# Fitting a nanobody to the surface of a DUF6504 domain

The site considered here, on a DUF6504 domain-containing protein from Bacillota, is built from strands, loops and a short helical turn. It mixes small residues and exposed backbone with aromatic and aliphatic side chains, so a binder must cover nonpolar surface without stranding polar groups away from water. All structures and binding changes below are computed, not measured.

Target sequence: MRLVDRPISVAAPGGRPAAFTWRGRTLTVGAVLEVWADTGEWWRGEPEKIFYRLTAAGGLYELYFEPSSAGWHLYKVYD

Starting nanobody: QVQLQESGGGLVQAGGSLRLSCAASGSDISDAPAGWYRQAPGKQREFVAISIGRFIYYAGSVKGRFTISRDNAKNTVYLQMNSLEPEDTAVYYCNVNVGLNNYWGQGTQVTVSA

Structure prediction before any mutation:
Amino acid sequence: MRLVDRPISVAAPGGRPAAFTWRGRTLTVGAVLEVWADTGEWWRGEPEKIFYRLTAAGGLYELYFEPSSAGWHLYKVYD
Amino acid sequence: QVQLQESGGGLVQAGGSLRLSCAASGSDISDAPAGWYRQAPGKQREFVAISIGRFIYYAGSVKGRFTISRDNAKNTVYLQMNSLEPEDTAVYYCNVNVGLNNYWGQGTQVTVSA
Repeated sequence: MRLVDRPISVAAPGGRPAAFTWRGRTLTVGAVLEVWADTGEWWRGEPEKIFYRLTAAGGLYELYFEPSSAGWHLYKVYD
Repeated sequence: QVQLQESGGGLVQAGGSLRLSCAASGSDISDAPAGWYRQAPGKQREFVAISIGRFIYYAGSVKGRFTISRDNAKNTVYLQMNSLEPEDTAVYYCNVNVGLNNYWGQGTQVTVSA
């Protein structure tokens, strides 16, 4: 497992990642295995990040969406 | 390409209401992550509301007063703003994620007078 935490572009129809860019390549998501929110101030409905654990290109990845920036990040790569 | 046009801004007295609209053209946004952001003079752009899949989130300062919604038949995202306060004065921007791209509208001014 490698911690990356770098900005990426993600296609997320229906709010579920379907593809993302990494190192100049577009990876197609196979399955979204788990979705969870970072619980900073959960009682206010303000999750800092929405995390997605998913498969792509035979690998396992974690991405997150950050509402504050309207941006996506590649968080972890499990190799 | 996707174009976003915000509307519904204006001048309103404190305690009043406004409904902002974000109409999209160039692509269907029915299932696209969509949100509202605002920028007051001299401040950084800040998050207001987001609709992403089954999740809807609000900034703490607007929760209970603002509601994000969609009309997919009109390809439009709304922000209903109630109990407006002078501190809500800002340019409001719509943001939509279609494909691998994020799109921003040009903004609509909301001014709340005491």

Numbering is sequential along each chain and follows no antibody scheme. Every change is made in the binder, and each mutant is compared with the working design, the best obtained so far.

## 1. L100Y

L100, in CDR3, rests against target S9, V10, A11 and T21. Set against the working design, the L100Y mutant is predicted to bind more weakly. It has no reliable modelled placement, so one can only suggest that a hydroxyl-tipped ring fits this patch poorly.

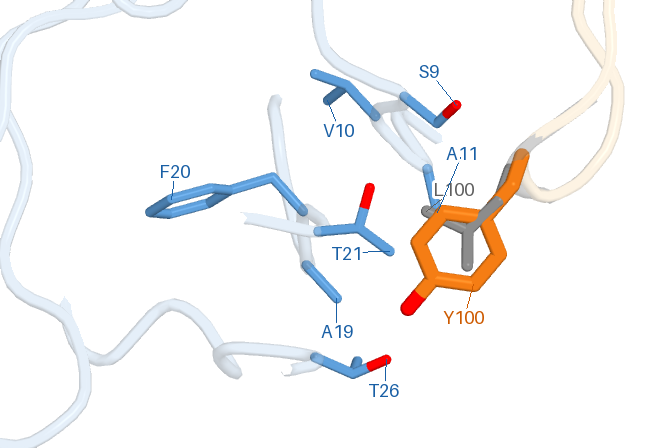
L100Y near target S9–A11 and T21, with the old side chain gray, the new one orange and target residues blue. Throughout, dashed lines are the polar contacts of just the one model drawn; the discussion ignores those that don't recur across predictions.

## 2. D31G

D31, in CDR1, lies against target P13 and G14 and forms a backbone-to-backbone hydrogen bond with G14. Changing it to glycine loosens the predicted grip and leaves the binding geometry uncertain. Glycine could still make that bond, so the aspartate side chain may help shape the loop or pack it against the target.

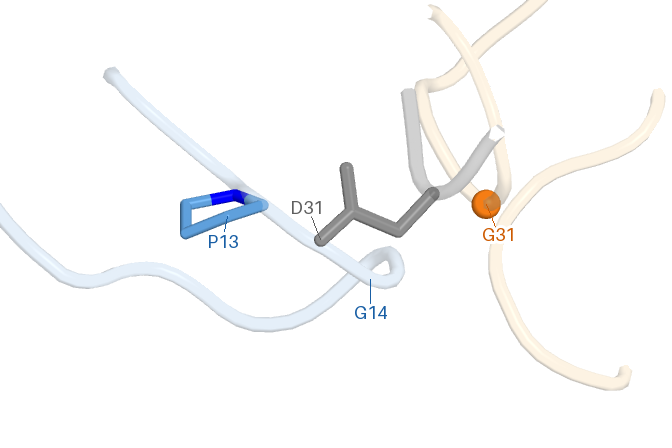
D31G beside target P13 and G14.

## 3. P33I and L100F

P33, in CDR1, touches target A12, while L100 covers target S9–A11 and T21. The complex bearing both changes is likely tighter, and this mutant becomes the working design.

I33 now meets target F65 and W72, and F100 extends the leucine's coverage to target A19 and F20. Elsewhere, binder I52 and N97 lose their hold on target W72, and binder F55 leaves target V35. Broader nonpolar burial plausibly outweighs these losses, though neither change can be credited alone.

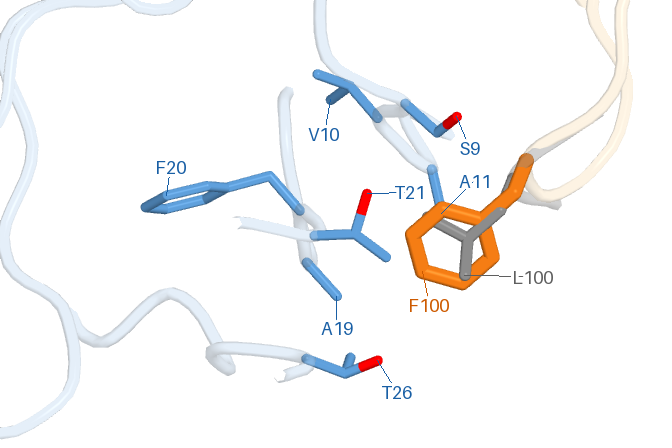
L100F among target S9–A11 and A19–T21.

## 4. D31S and F100W

D31 holds the target's P13–G14 loop, and F100 spans target S9–A11 and A19–T21. This mutant is predicted to bind far more weakly than the working design. No dependable arrangement emerges; the indole may be too large, serine may support CDR1 poorly, or both.

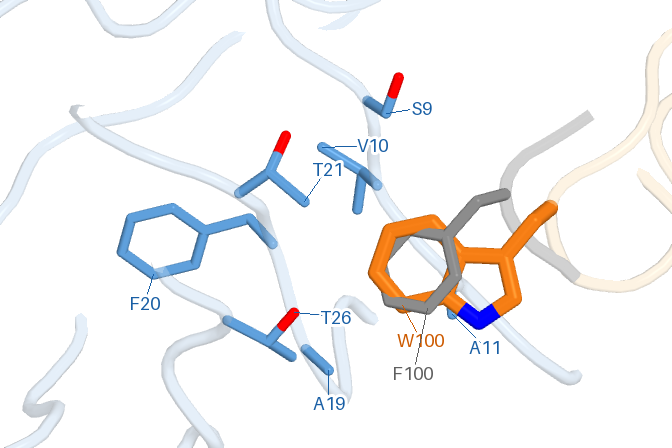
F100W near target S9–A11 and A19–T21.

## 5. N97Q

N97, in CDR3, now only grazes target F65, A70 and W72. Lengthening it to glutamine tightens the predicted grip, and the change is kept. Q97 restores a hydrogen bond to target W72, probably because its extra methylene brings the amide within reach.

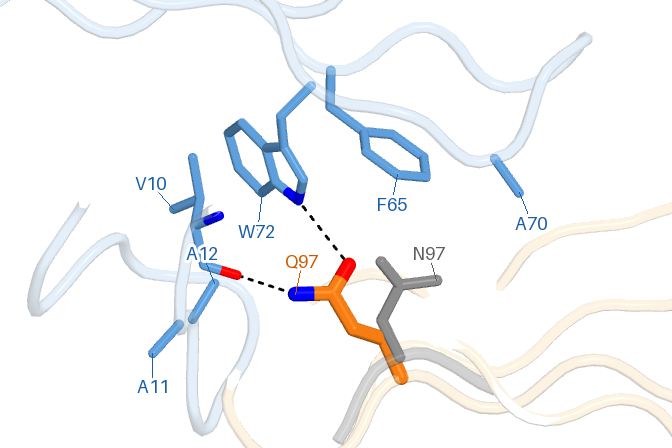
N97Q near target F65, A70 and W72.

## 6. Y57L and F100L

Y57, in CDR2, sits on target P47 and I50, while F100 covers target S9–A11 and A19–T21. The resulting complex is likely about as tight as before, and the working design stands.

L57 contacts target E48 and I50, and L100 retreats to target S9–A11. Binder F47, I52 and F55 pick up target P47, W72 and I50, respectively. Gains around CDR2 may offset the smaller footprint at position 100.

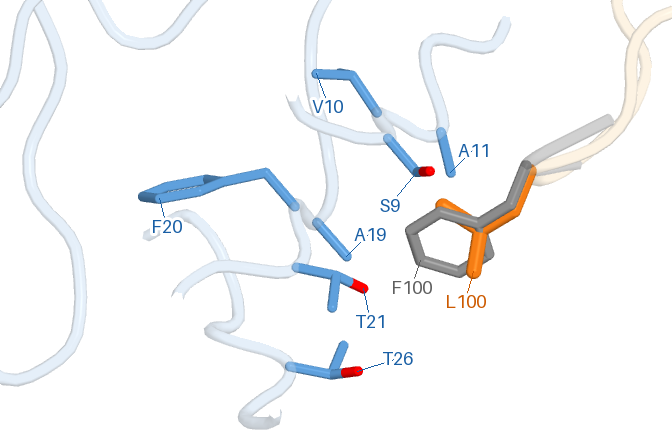
F100L near target S9–A11 and A19–T21.

## 7. Y57I

Here Y57, with its contacts to target P47 and I50, is changed alone. The isoleucine mutant is predicted to bind more tightly and becomes the working design.

I57 touches target E48 and I50 and also P67, which leucine did not engage. Binder F47, I52 and F55 gain target P47, W72 and A37, respectively. A compact aliphatic residue seems to let its neighbours settle closer than tyrosine allows.

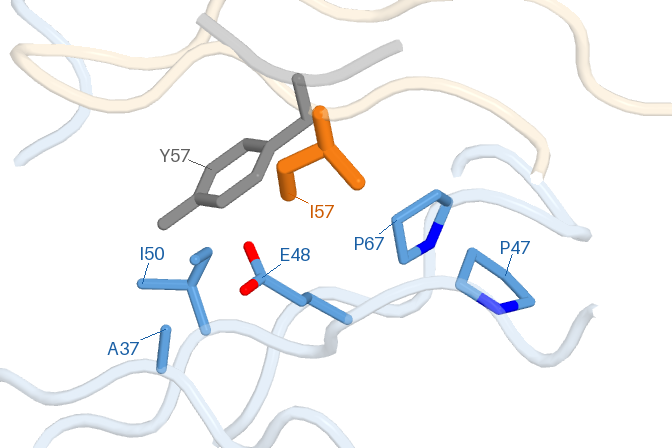
Y57I among target P47, E48, I50 and P67.

## 8. N102Q

N102, in CDR3, hydrogen-bonds to the backbone of target A70. Glutamine leaves the predicted grip essentially unchanged and is not adopted. Q102 keeps the bond and adds packing against A70, suggesting that the amide matters more than its reach.

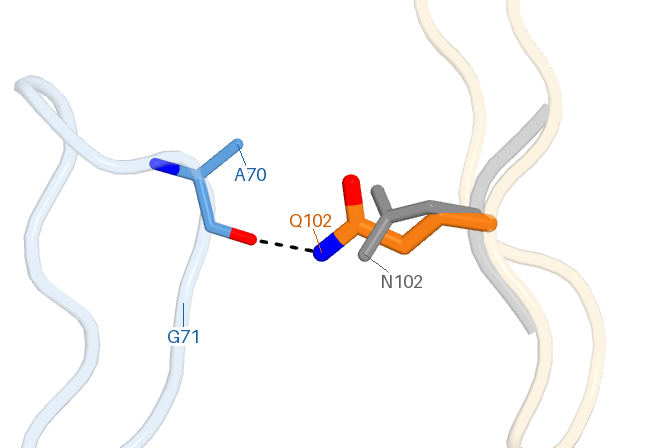
N102Q beside target A70 and G71.

## 9. I50T and R54E

Both positions lie in CDR2: binder I50 contacts target F65 and P67, while R54 brushes target V35. The complex with both changes is likely tighter, and both are carried forward.

T50 retains only target P67, E54 makes no lasting contact, and framework F47 gains target S68. These contacts do not readily explain the improvement, and the effects of smaller size and reversed charge cannot be separated.

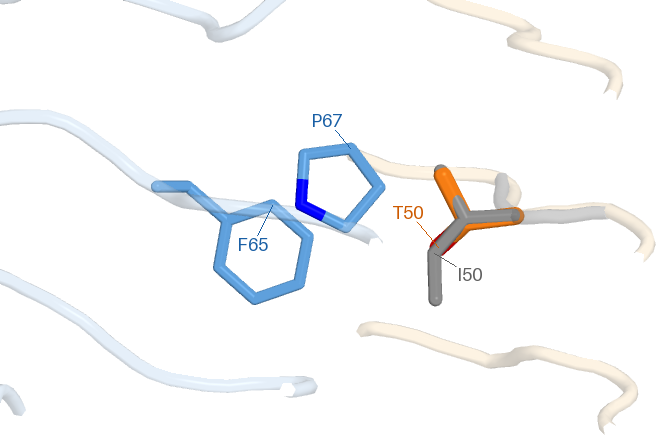
I50T beside target F65 and P67.

## 10. Q97N and V98K

Q97 hydrogen-bonds to target W72, whereas its CDR3 neighbour V98 has no persistent contact. The mutant and the working design are predicted to bind about equally, so neither change is kept.

N97 loses the bond, and K98 remains clear of the target. Given mutant 5, either the lysine compensates indirectly or the bond matters less in this background.

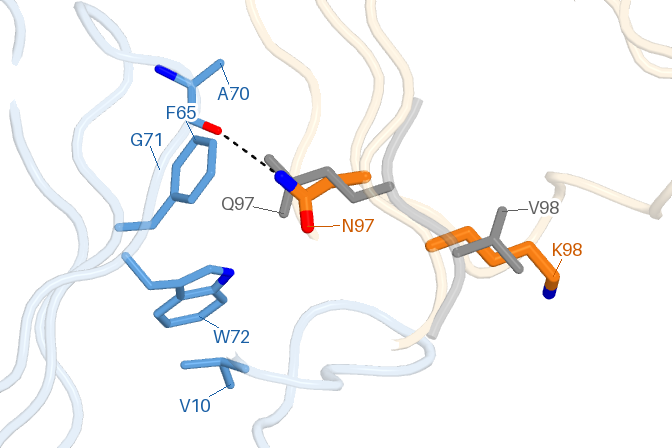
Q97N and V98K with target V10, F65, A70 and W72.

## 11. N102D

N102, bonded to the backbone of target A70, is changed to its acidic counterpart. The predicted grip loosens greatly, and no trustworthy pose remains. Asparagine and glutamine can both donate a hydrogen bond to a backbone carbonyl; aspartate cannot, and would probably face that oxygen with a negative charge.

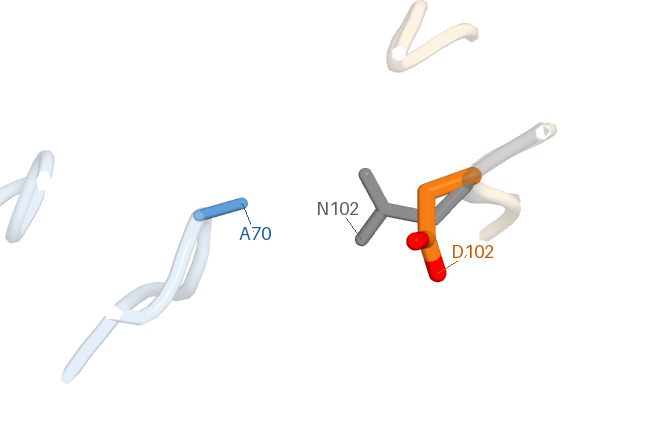
N102D beside target A70, with the mutant laid onto the earlier design's pose.

## 12. G53K and F100I

G53, in CDR2, skims target G14 and G15, while F100 covers target S9–A11, A19 and F20. The complex bearing these changes is likely far looser.

K53 lies against target R16, bringing like charges together, and I100 keeps only target V10 and A11. Binder D31 shifts its backbone bond from target G14 to G15, and binder I52 loses target W72. Crowding at the loop and reduced coverage at position 100 could both contribute.

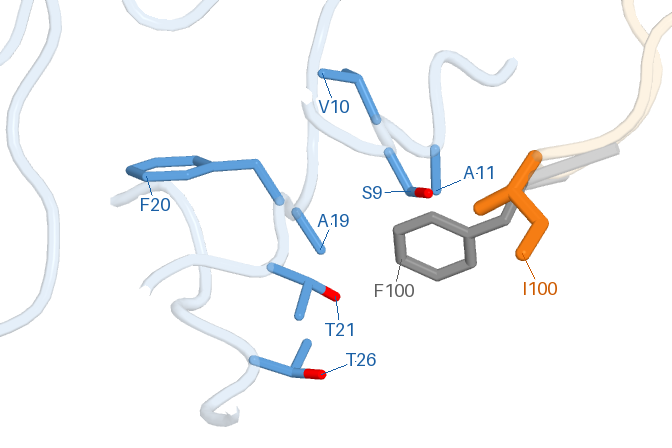
F100I near target S9–A11 and A19–T21.

## 13. G99L and N101S

In CDR3, G99 only grazes target V10–A12, and N101 makes no sustained contact. Predicted binding is about the same for this mutant, and the working design stays. L99 remains marginal and S101 unengaged, probably because both side chains point largely into solvent.

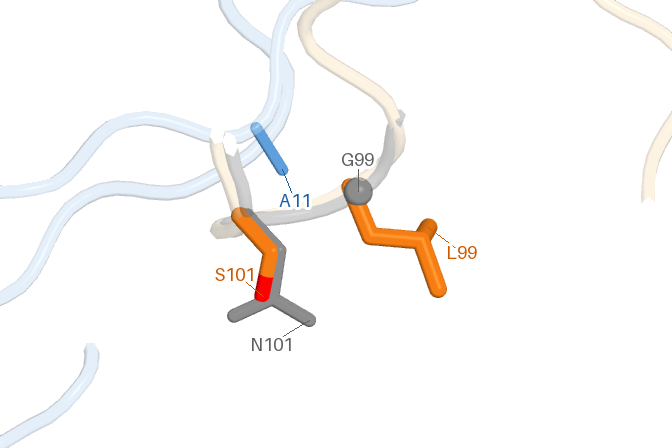
G99L and N101S near target A11.

## 14. G99D

G99, at the fringe of target V10–A12, now receives an acidic side chain. The predicted grip is much as it was, and the change is not retained. D99 makes only the same glancing contact, which suggests that its charge can stay hydrated.

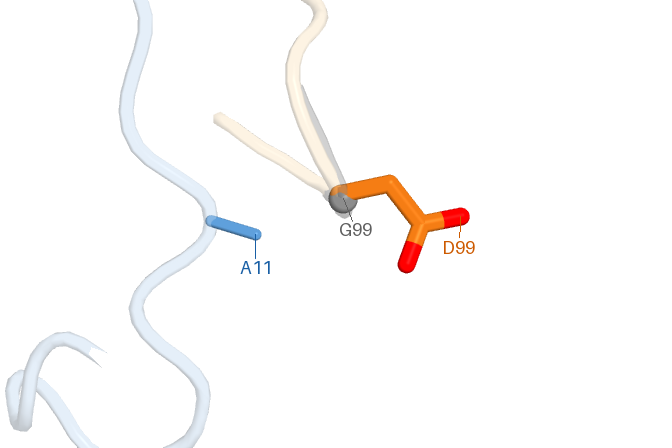
G99D near target A11.

## 15. I52E and Q97V

I52, in CDR2, presses against target F65 and W72, and Q97 hydrogen-bonds to the latter. The complex with both changes is likely far looser, and it cannot be placed with confidence. Glutamate would put a charge against aromatic surface, while valine forfeits the hydrogen bond; either may be responsible.

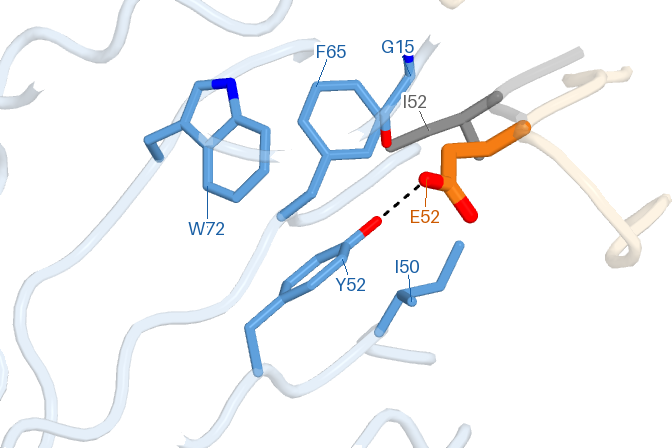
I52E near target I50, F65 and W72.

## 16. I52A and F100Y

I52 covers target F65 and W72, and F100 covers target S9–A11, A19 and F20. This mutant is predicted to bind far more weakly than the working design.

A52 loses both aromatic partners, Y100 loses target F20, and binder D31 and F47 give up target P13 and P47, respectively. Alanine probably leaves a gap, but tyrosine also fared poorly in mutant 1, so the cause is ambiguous.

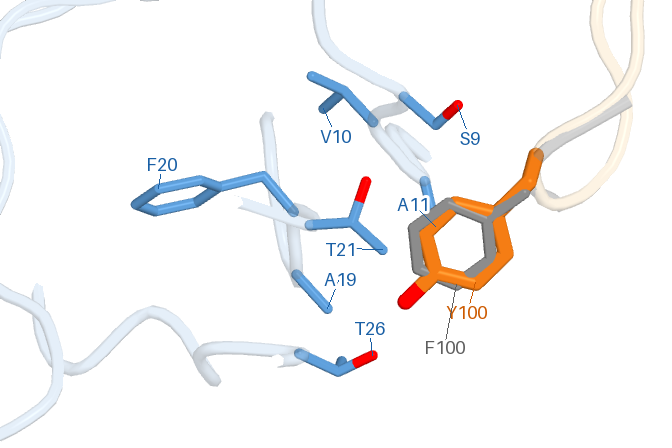
F100Y near target S9–A11 and A19–T21.

## What the target asks of a binder

The best design is mutant 9, which carries P33I, I50T, R54E, Y57I, N97Q and L100F. It has a confidently modelled interface and is predicted to bind far better than the starting nanobody.

Final sequence: QVQLQESGGGLVQAGGSLRLSCAASGSDISDAIAGWYRQAPGKQREFVATSIGEFIIYAGSVKGRFTISRDNAKNTVYLQMNSLEPEDTAVYYCNVQVGFNNYWGQGTQVTVSA

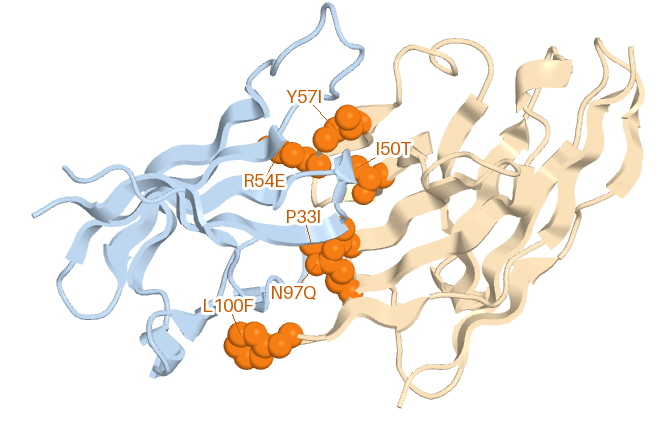
The final complex, with the target pale blue, the binder pale orange and side chains that differ from the start as orange spheres.

The predictions favor nonpolar cover for target F65 and W72, supplied by binder I33 and I52. They favor compact isoleucine at binder position 57, against target I50 and P67, and phenylalanine at 100, across target S9–A11, A19 and F20, although leucine there is tolerated alongside Y57L. Binder F47, T50, F55 and W104 complete the packing.

The favored polar anchors are binder D31 at the target's P13–G14 loop, Q97 at target W72, and a neutral amide at 102 for the backbone of target A70. Framework Y37, never varied, bonds to the backbone of target P67. Binder positions 98, 99 and 101 appear permissive.

Single changes argue against glycine at 31, tyrosine at 100 and, most strongly, aspartate at 102. With less certainty, because they were tested only in pairs, the predictions also disfavor serine at 31, glutamate or alanine at 52, lysine at 53, valine at 97, and tryptophan or isoleucine at 100.